# Editing a nanobody against a DUF2218 protein

The target is a DUF2218 domain-containing protein from Actinomycetes, possibly one domain of it: MTISSTAAVATDRPARYAKQLASHMGRKAATEWDEEAGQGWIQFPTGKATLAAGDDVLLVALVADDAESRDRLEGVVGRHLVRFGAKDELVCSWVRTDGTQGSEQRNDADETPAETPADRPQSEER

The starting binder is a nanobody, numbered sequentially along its chain: EVQLVESGGGLVQPGRSLTLSCAASGFTGDPIIMGWYRQAPGKQRELVAAIVGLLIYYADSVKGRFTISRDNAKNSIYLQMNSLRPEDTALYYCAALEVTRSSSRWYWGQGTQVTVSS

Modelled complex:
């Protein structure tokens, strides 16, 4: 049984962002970007993301070992894409094959280093 | 061993309809993307429509006129093309992406020609 998630990221520059993502992730993971085919992939320890550029969209297909890994990898891939595409205001919305609500990433102008539930005035200890 | 076989192309007048079919065989898993690309003379190959997991994508140039569908029992996808225009003239390719946690493979058909001419 395959745990997967997919996204269709609207952009006029899908190949540029896909190449940038693969290059960046290549510092930690095996990656490939085939410029002529407009296709590539990123190999994570717990899953694999495949990239396909259309004229006005970057398609991302993510396969993971389990739901927790899928959720985490949605975040890793999506946050990087929206950061790279901040000027274009990219939005990465995931659709999961098991019907659960996929995550969404967008460039947040307030990029605090840690967004925790404890941002309220009173912090809880323990 | 994986094969994608397109059919349904032809010569039609503007405003008419065609249905393209793509029969897939030899897959060991379920392709996560299945779709249609097209390439017109002198242009780059472009993605026309795709089923991407549970998402459906259409290029802006075909929205409202083309409909992609999938029959999992027959391992087939279809492209219903309505209100055809001369600019839809192209060689149409079926494509499928099979992904596992450790591999990513694209498979392509030979293409079927669609010509829209008055």
């Amino acid at each position: 049984m395959t745990i997967s998630s997919t996204a269709a990221v609207a952009t006029d520059r899908p190949a540029r962002y896909a190449k940038q993502l693969a290059s960046h992730m290549g510092r930690k993971a095996a990656t490939e970007w085939d410029e002529e085919a407009g296709q590539g992939w990123i190999q994570f320890p717990t899953g694999k993301a495949t990239l396909a550029a259309g004229d006005d969209v970057l398609l991302v297909a993510l396969v993971a070992d389990d739901a927790e890994s899928r959720d985490r990898l949605e975040g890793v891939v999506g946050r990087h894409l929206v950061r790279f595409g901040a000027k274009d205001e990219l939005v990465c919305s995931w659709v999961r094959t098991d019907g659960t609500q996929g995550s969404e990433q967008r460039n947040d102008a307030d990029e605090t280093p840690a967004e925790t539930p404890a941002d309220r005035p009173q912090s809880e200890e323990r | 061993e994986v094969q994608l076989v397109e059919s349904g192309g032809g010569l039609v007048q503007p405003g008419r309809s065609l249905t393209l079919s793509c029969a897939a065989s030899g897959f060991t898993g379920d392709p996560i993307i299945m779709g249609w690309y097209r390439q017109a003379p002198g242009k780059q190959r472009e993605l026309v429509a795709a089923i991407v997991g549970l998402l459906i994508y259409y290029a802006d140039s075909v929205k409202g006129r083309f409909t992609i569908s999938r029959d999992n029992a027959k391992n087939s996808i279809y492209l219903q093309m309505n209100s055809l225009r001369p600019e839809d003239t192209a060689l149409y390719y079926c494509a499928a992406l099979e992904v596992t946690r450790s591999s990513s493979r694209w498979y392509w058909g030979q293409g079927t020609q669609v010509t829209v001419s008055s």

All structures here are modeled, so every effect on binding is a prediction rather than a measurement.

What happens when the binder takes Ile32 to Thr in its CDR1 loop and Leu97 to Arg in CDR3? The pair is strongly disfavored by the calculation, and the start remains the incumbent, the best design so far. Ile32 originally rests against target Thr6 and Ala61, and Leu97 against target Thr50. The variant cannot be placed reliably, so lost nonpolar packing is only a plausible cause, and neither edit can be singled out.

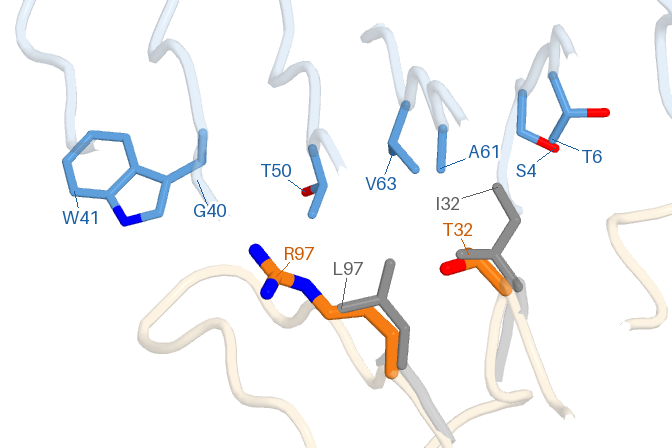
Ile32 to Thr and Leu97 to Arg, laid onto the earlier design's pose near target Thr6, Thr50 and Ala61, with old side chains gray, new ones orange and target residues blue. Only one of the repeated predictions is pictured each time, with dashes for its possible hydrogen bonds; the discussion ignores those that don't recur across predictions.

How does Arg101 to Ala, in CDR3, fare? It is favored and becomes the incumbent. The binder gives up a salt bridge to target Asp65 and a hydrogen bond to the backbone of target Pro45, while its Ser104 loses touch with target Trp41. Alanine keeps the backbone hydrogen bond to target Gln43 and gains contact with Ala64. Perhaps arginine's polar bonds do not repay the cost of immobilizing a long side chain and stripping away its water.

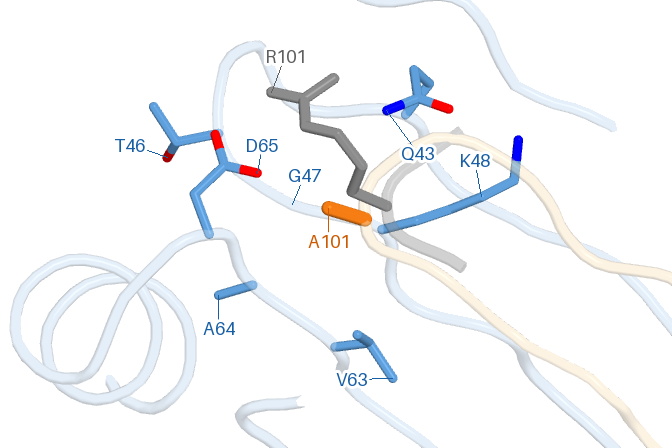
Arg101 to Ala beside target Gln43, Ala64 and Asp65.

What about Thr100 to Met, next door? The calculation strongly disfavors it. Both side chains only graze target Lys48 and Val63. Elsewhere, binder Ala101 loses contact with target Ala64, and binder Tyr57 gains a hydrogen bond to the backbone of target Asp55. These small shifts do not readily explain so large a setback.

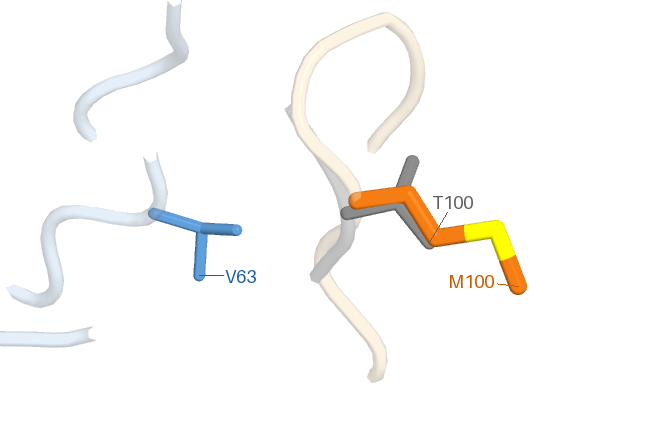
Thr100 to Met near target Val63.

How does the binder respond to Tyr57 to Ile in CDR2 with Ser104 to Gln in CDR3? This step is strongly disfavored. In the incumbent, Tyr57 hydrogen-bonds to target Asp56 and leans on Val57, while Ser104 hydrogen-bonds to target Thr50 and touches Lys48. Isoleucine cannot supply tyrosine's hydroxyl, but without a dependable model of the complex, the new contacts are unknown.

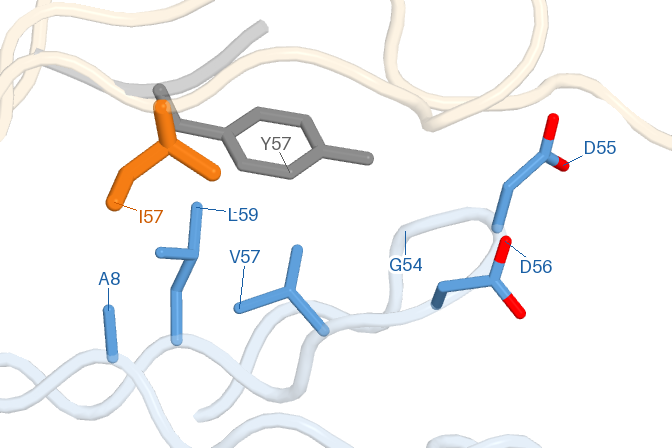
Tyr57 to Ile near target Asp56, Val57 and Leu59.

And if Ser104 to Gln is paired with Tyr57 to Ala? That too is strongly disfavored. Ala57 merely brushes target Ala8 and Leu59, losing tyrosine's interactions. Gln104 lies against target Trp41 and Lys48 but lacks the hydrogen bond to Thr50. New contacts between binder Asp60 and target Asp56 apparently fail to compensate. Either edit, or both, could be responsible.

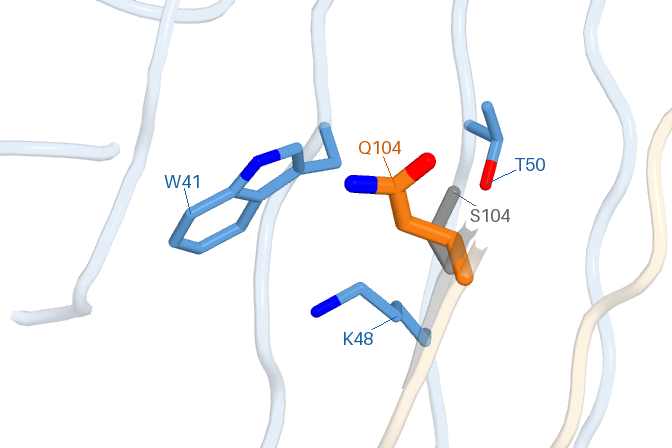
Ser104 to Gln among target Trp41, Lys48 and Thr50.

What does Trp106 to Thr do, further along CDR3? The variant is strongly disfavored against the incumbent. Threonine still touches and hydrogen-bonds to target Gln39, but no longer reaches Ala52. Since a hydrogen bond survives, the likely loss is the broad surface that tryptophan lays across the target's strands.

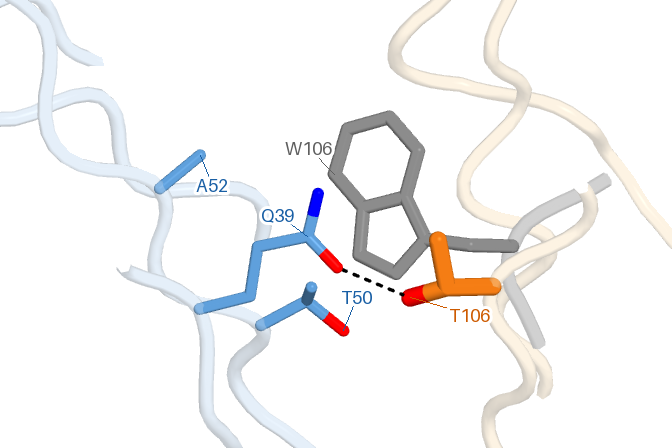
Trp106 to Thr beside target Gln39, Thr50 and Ala52.

How does Leu97 to Thr perform alone? It is strongly disfavored by the calculation. Either residue contacts target Thr50, but the surroundings shift: despite some new contacts, binder Tyr57 loses its hydrogen bond to target Asp56, and binder Trp106 its bond to target Gln39. Leucine's nonpolar bulk may help seat the wider interface.

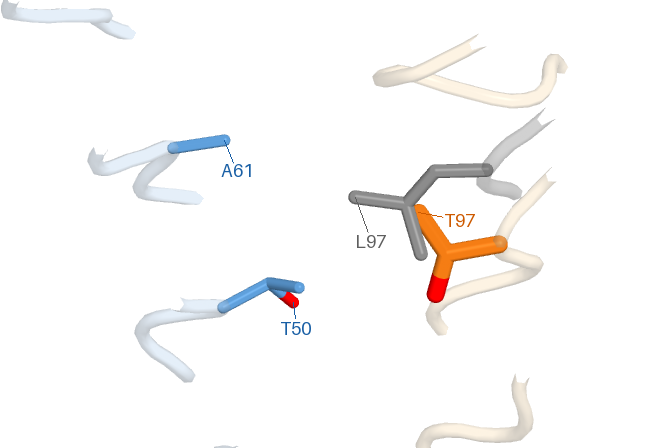
Leu97 to Thr near target Thr50 and Ala61.

What comes of Val52 to His in CDR2? The calculation strongly disfavors this edit. Val52 sits against target Thr6 and Leu59, and its backbone hydrogen-bonds to Thr6. No trustworthy arrangement emerges for the variant. A larger, more polar ring may fit poorly where the chains approach so closely.

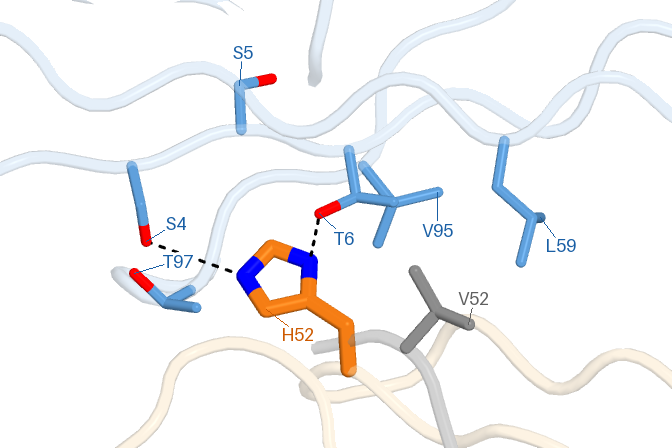
Val52 to His near target Thr6, Leu59 and Val95.

Back in CDR3, what is the effect of Ala101 to Val? It is favored, and Val101 is carried forward. The backbone bond to target Gln43 remains, while packing spreads from target Ala64 to Gly47, Val63 and Asp65. Binder Ser104 also regains target Trp41, and binder Asp60 adds a backbone hydrogen bond to target Asp56. A compact, branched side chain seems to fill space that alanine leaves open, without arginine's length or charge.

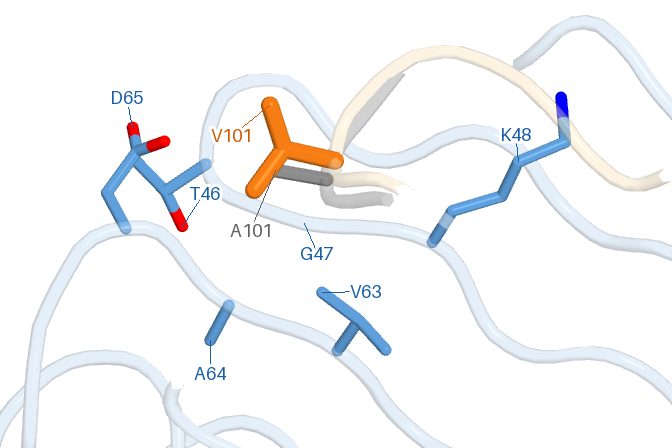
Ala101 to Val among target Gly47, Val63, Ala64 and Asp65.

Where does Leu97 to Asp stand against this new incumbent? It is strongly disfavored. Aspartate keeps contact with target Thr50 and even hydrogen-bonds to it. Other contacts come and go, with binder Ile32 leaving target Thr6 and binder Leu47 leaving target Leu59. Partly burying a charge probably costs more than the new bonds return, consistent with a preference for nonpolar bulk here.

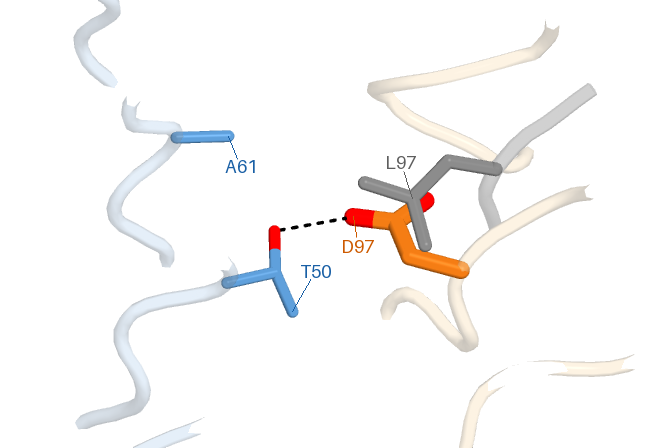
Leu97 to Asp near target Thr50 and Ala61.

What follows from Leu55 to Gly in CDR2? The step is strongly disfavored. Leucine covers target Thr6, Ala7 and Val95, whereas glycine makes no lasting contact. Removing this hydrophobic patch is the simplest explanation, and glycine may also loosen the loop.

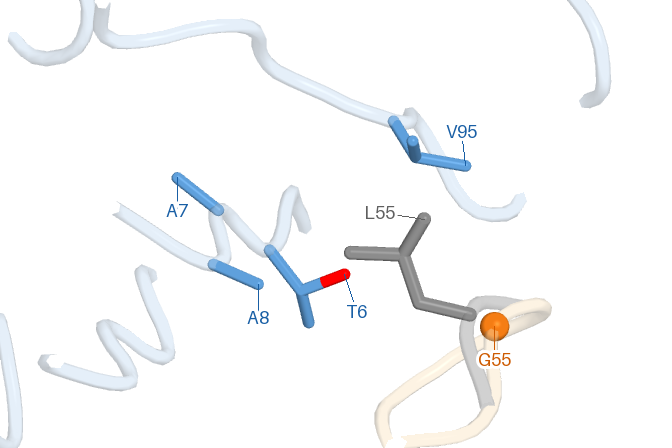
Leu55 to Gly beside target Thr6, Ala7 and Val95.

How does Trp106 to Thr fare with Val101 in place? The calculation disfavors it, though by a smaller margin than before. Again threonine keeps target Gln39 and loses Ala52. Seeing the same pattern in two backgrounds supports the idea that the large ring's reach matters.

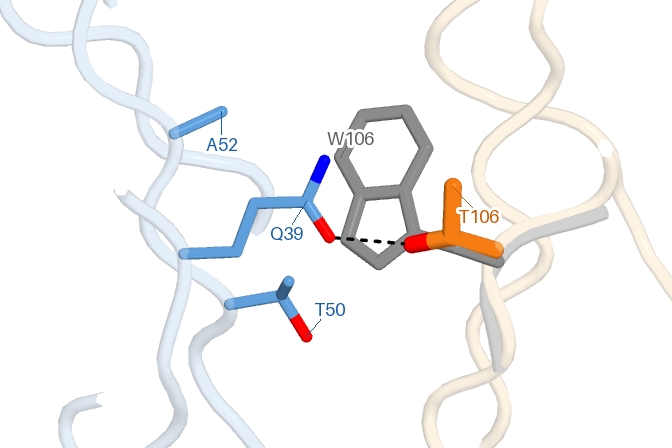
Trp106 to Thr with target Gln39, Thr50 and Ala52.

What if Val52 to Gln is combined with Thr100 to Glu? Together they are strongly disfavored. Gln52 still meets target Thr6 and Leu59, but trades the backbone bond to Thr6 for a hydrogen bond to the backbone of target Ala7. Glu100 hardly engages the target, while neighboring Val101 loses target Gly47 and Val63. Both loops may be disturbed, and their contributions cannot be separated.

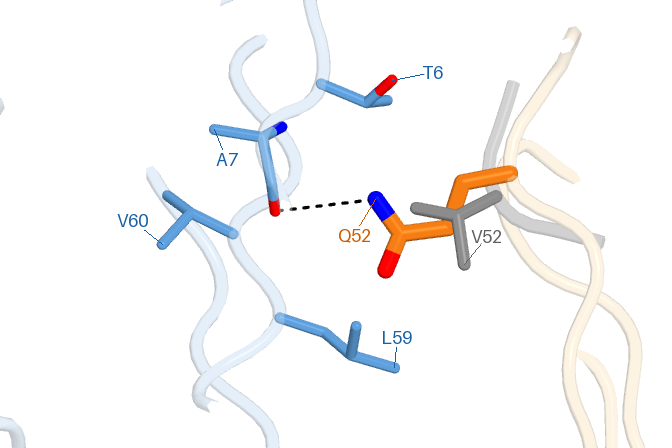
Val52 to Gln near target Thr6, Ala7 and Leu59.

How do Ile32 to Leu and Val101 to His work together? The calculation strongly disfavors the pair. Leu32 retains target Thr6 and Ala61 and adds Ser4. His101 keeps the backbone bond to target Gln43 and hydrogen-bonds to Asp65, but gives up Gly47, Val63 and Ala64. That fits a preference for compact nonpolar packing at binder position 101, although Leu32 may share the blame.

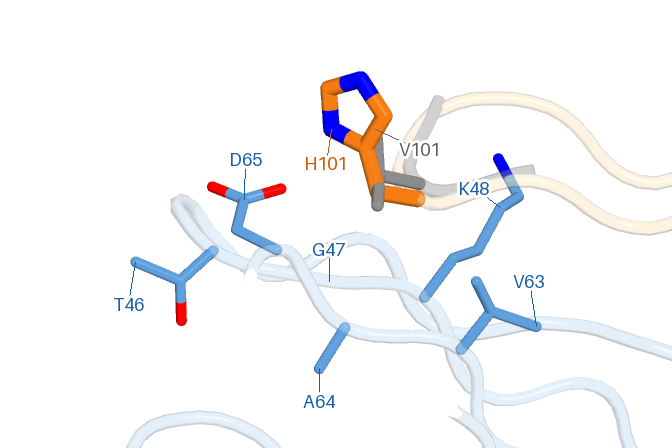
Val101 to His among target Gly47, Val63, Ala64 and Asp65.

What about Gly29 to Phe in CDR1 with Val99 to Met in CDR3? This step is favored, and both edits join the incumbent. Where Val99 touches only target Val63, methionine also reaches Lys48, Ala49, Thr50 and Ala61. Binder position 29 has no persistent target contact before or after. Methionine's flexible reach across the strands is a plausible explanation, but neither edit is tested alone.

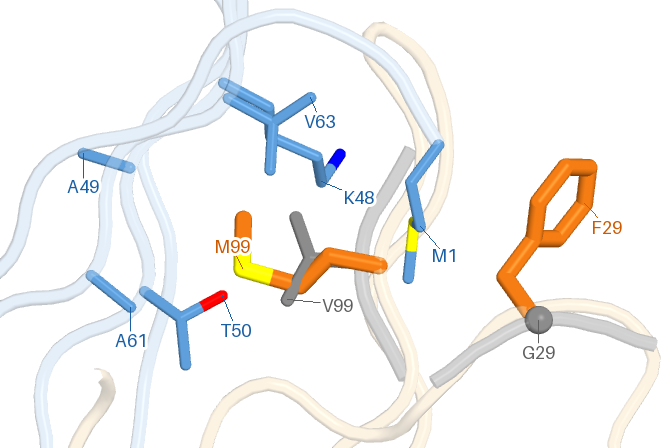
Val99 to Met and Gly29 to Phe, with target Met1, Lys48, Ala49, Thr50, Ala61 and Val63.

The best design overall carries Gly29 to Phe, Val99 to Met and Arg101 to Val. It is strongly favored over the start, and its interface is predicted with confidence.

Its sequence is: EVQLVESGGGLVQPGRSLTLSCAASGFTFDPIIMGWYRQAPGKQRELVAAIVGLLIYYADSVKGRFTISRDNAKNSIYLQMNSLRPEDTALYYCAALEMTVSSSRWYWGQGTQVTVSS

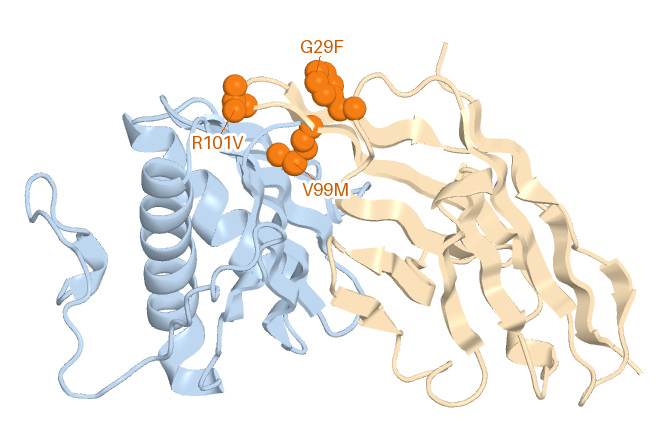
The whole final complex, with the target pale blue, the binder pale orange and side chains that differ from the start as orange spheres.

The predictions favor a binder that covers this target's strands with well-fitted, mostly nonpolar side chains. In CDR2, that means a compact Val52 against target Thr6 and Leu59, with its backbone hydrogen bond intact, and a hydrophobic Leu55 over target Ala7 and Val95. In CDR3, it means Leu97 at target Thr50, a small branched Val101 near target Val63 and Ala64, and a broad Trp106 spanning target Gln39 and Ala52. Paired edits give less direct support to a long Met99 and to the hydrogen-bonding hydroxyls of Tyr57 and Ser104.

The calculations argue against shrinking binder Leu55 or Trp106, putting polar or charged residues at position 97, or adding polar bulk at position 52. Thr100 is also best kept, although its contacts do not show why. On this surface, an extra hydrogen bond or salt bridge is no assurance of better predicted binding, especially when it comes at the expense of close packing.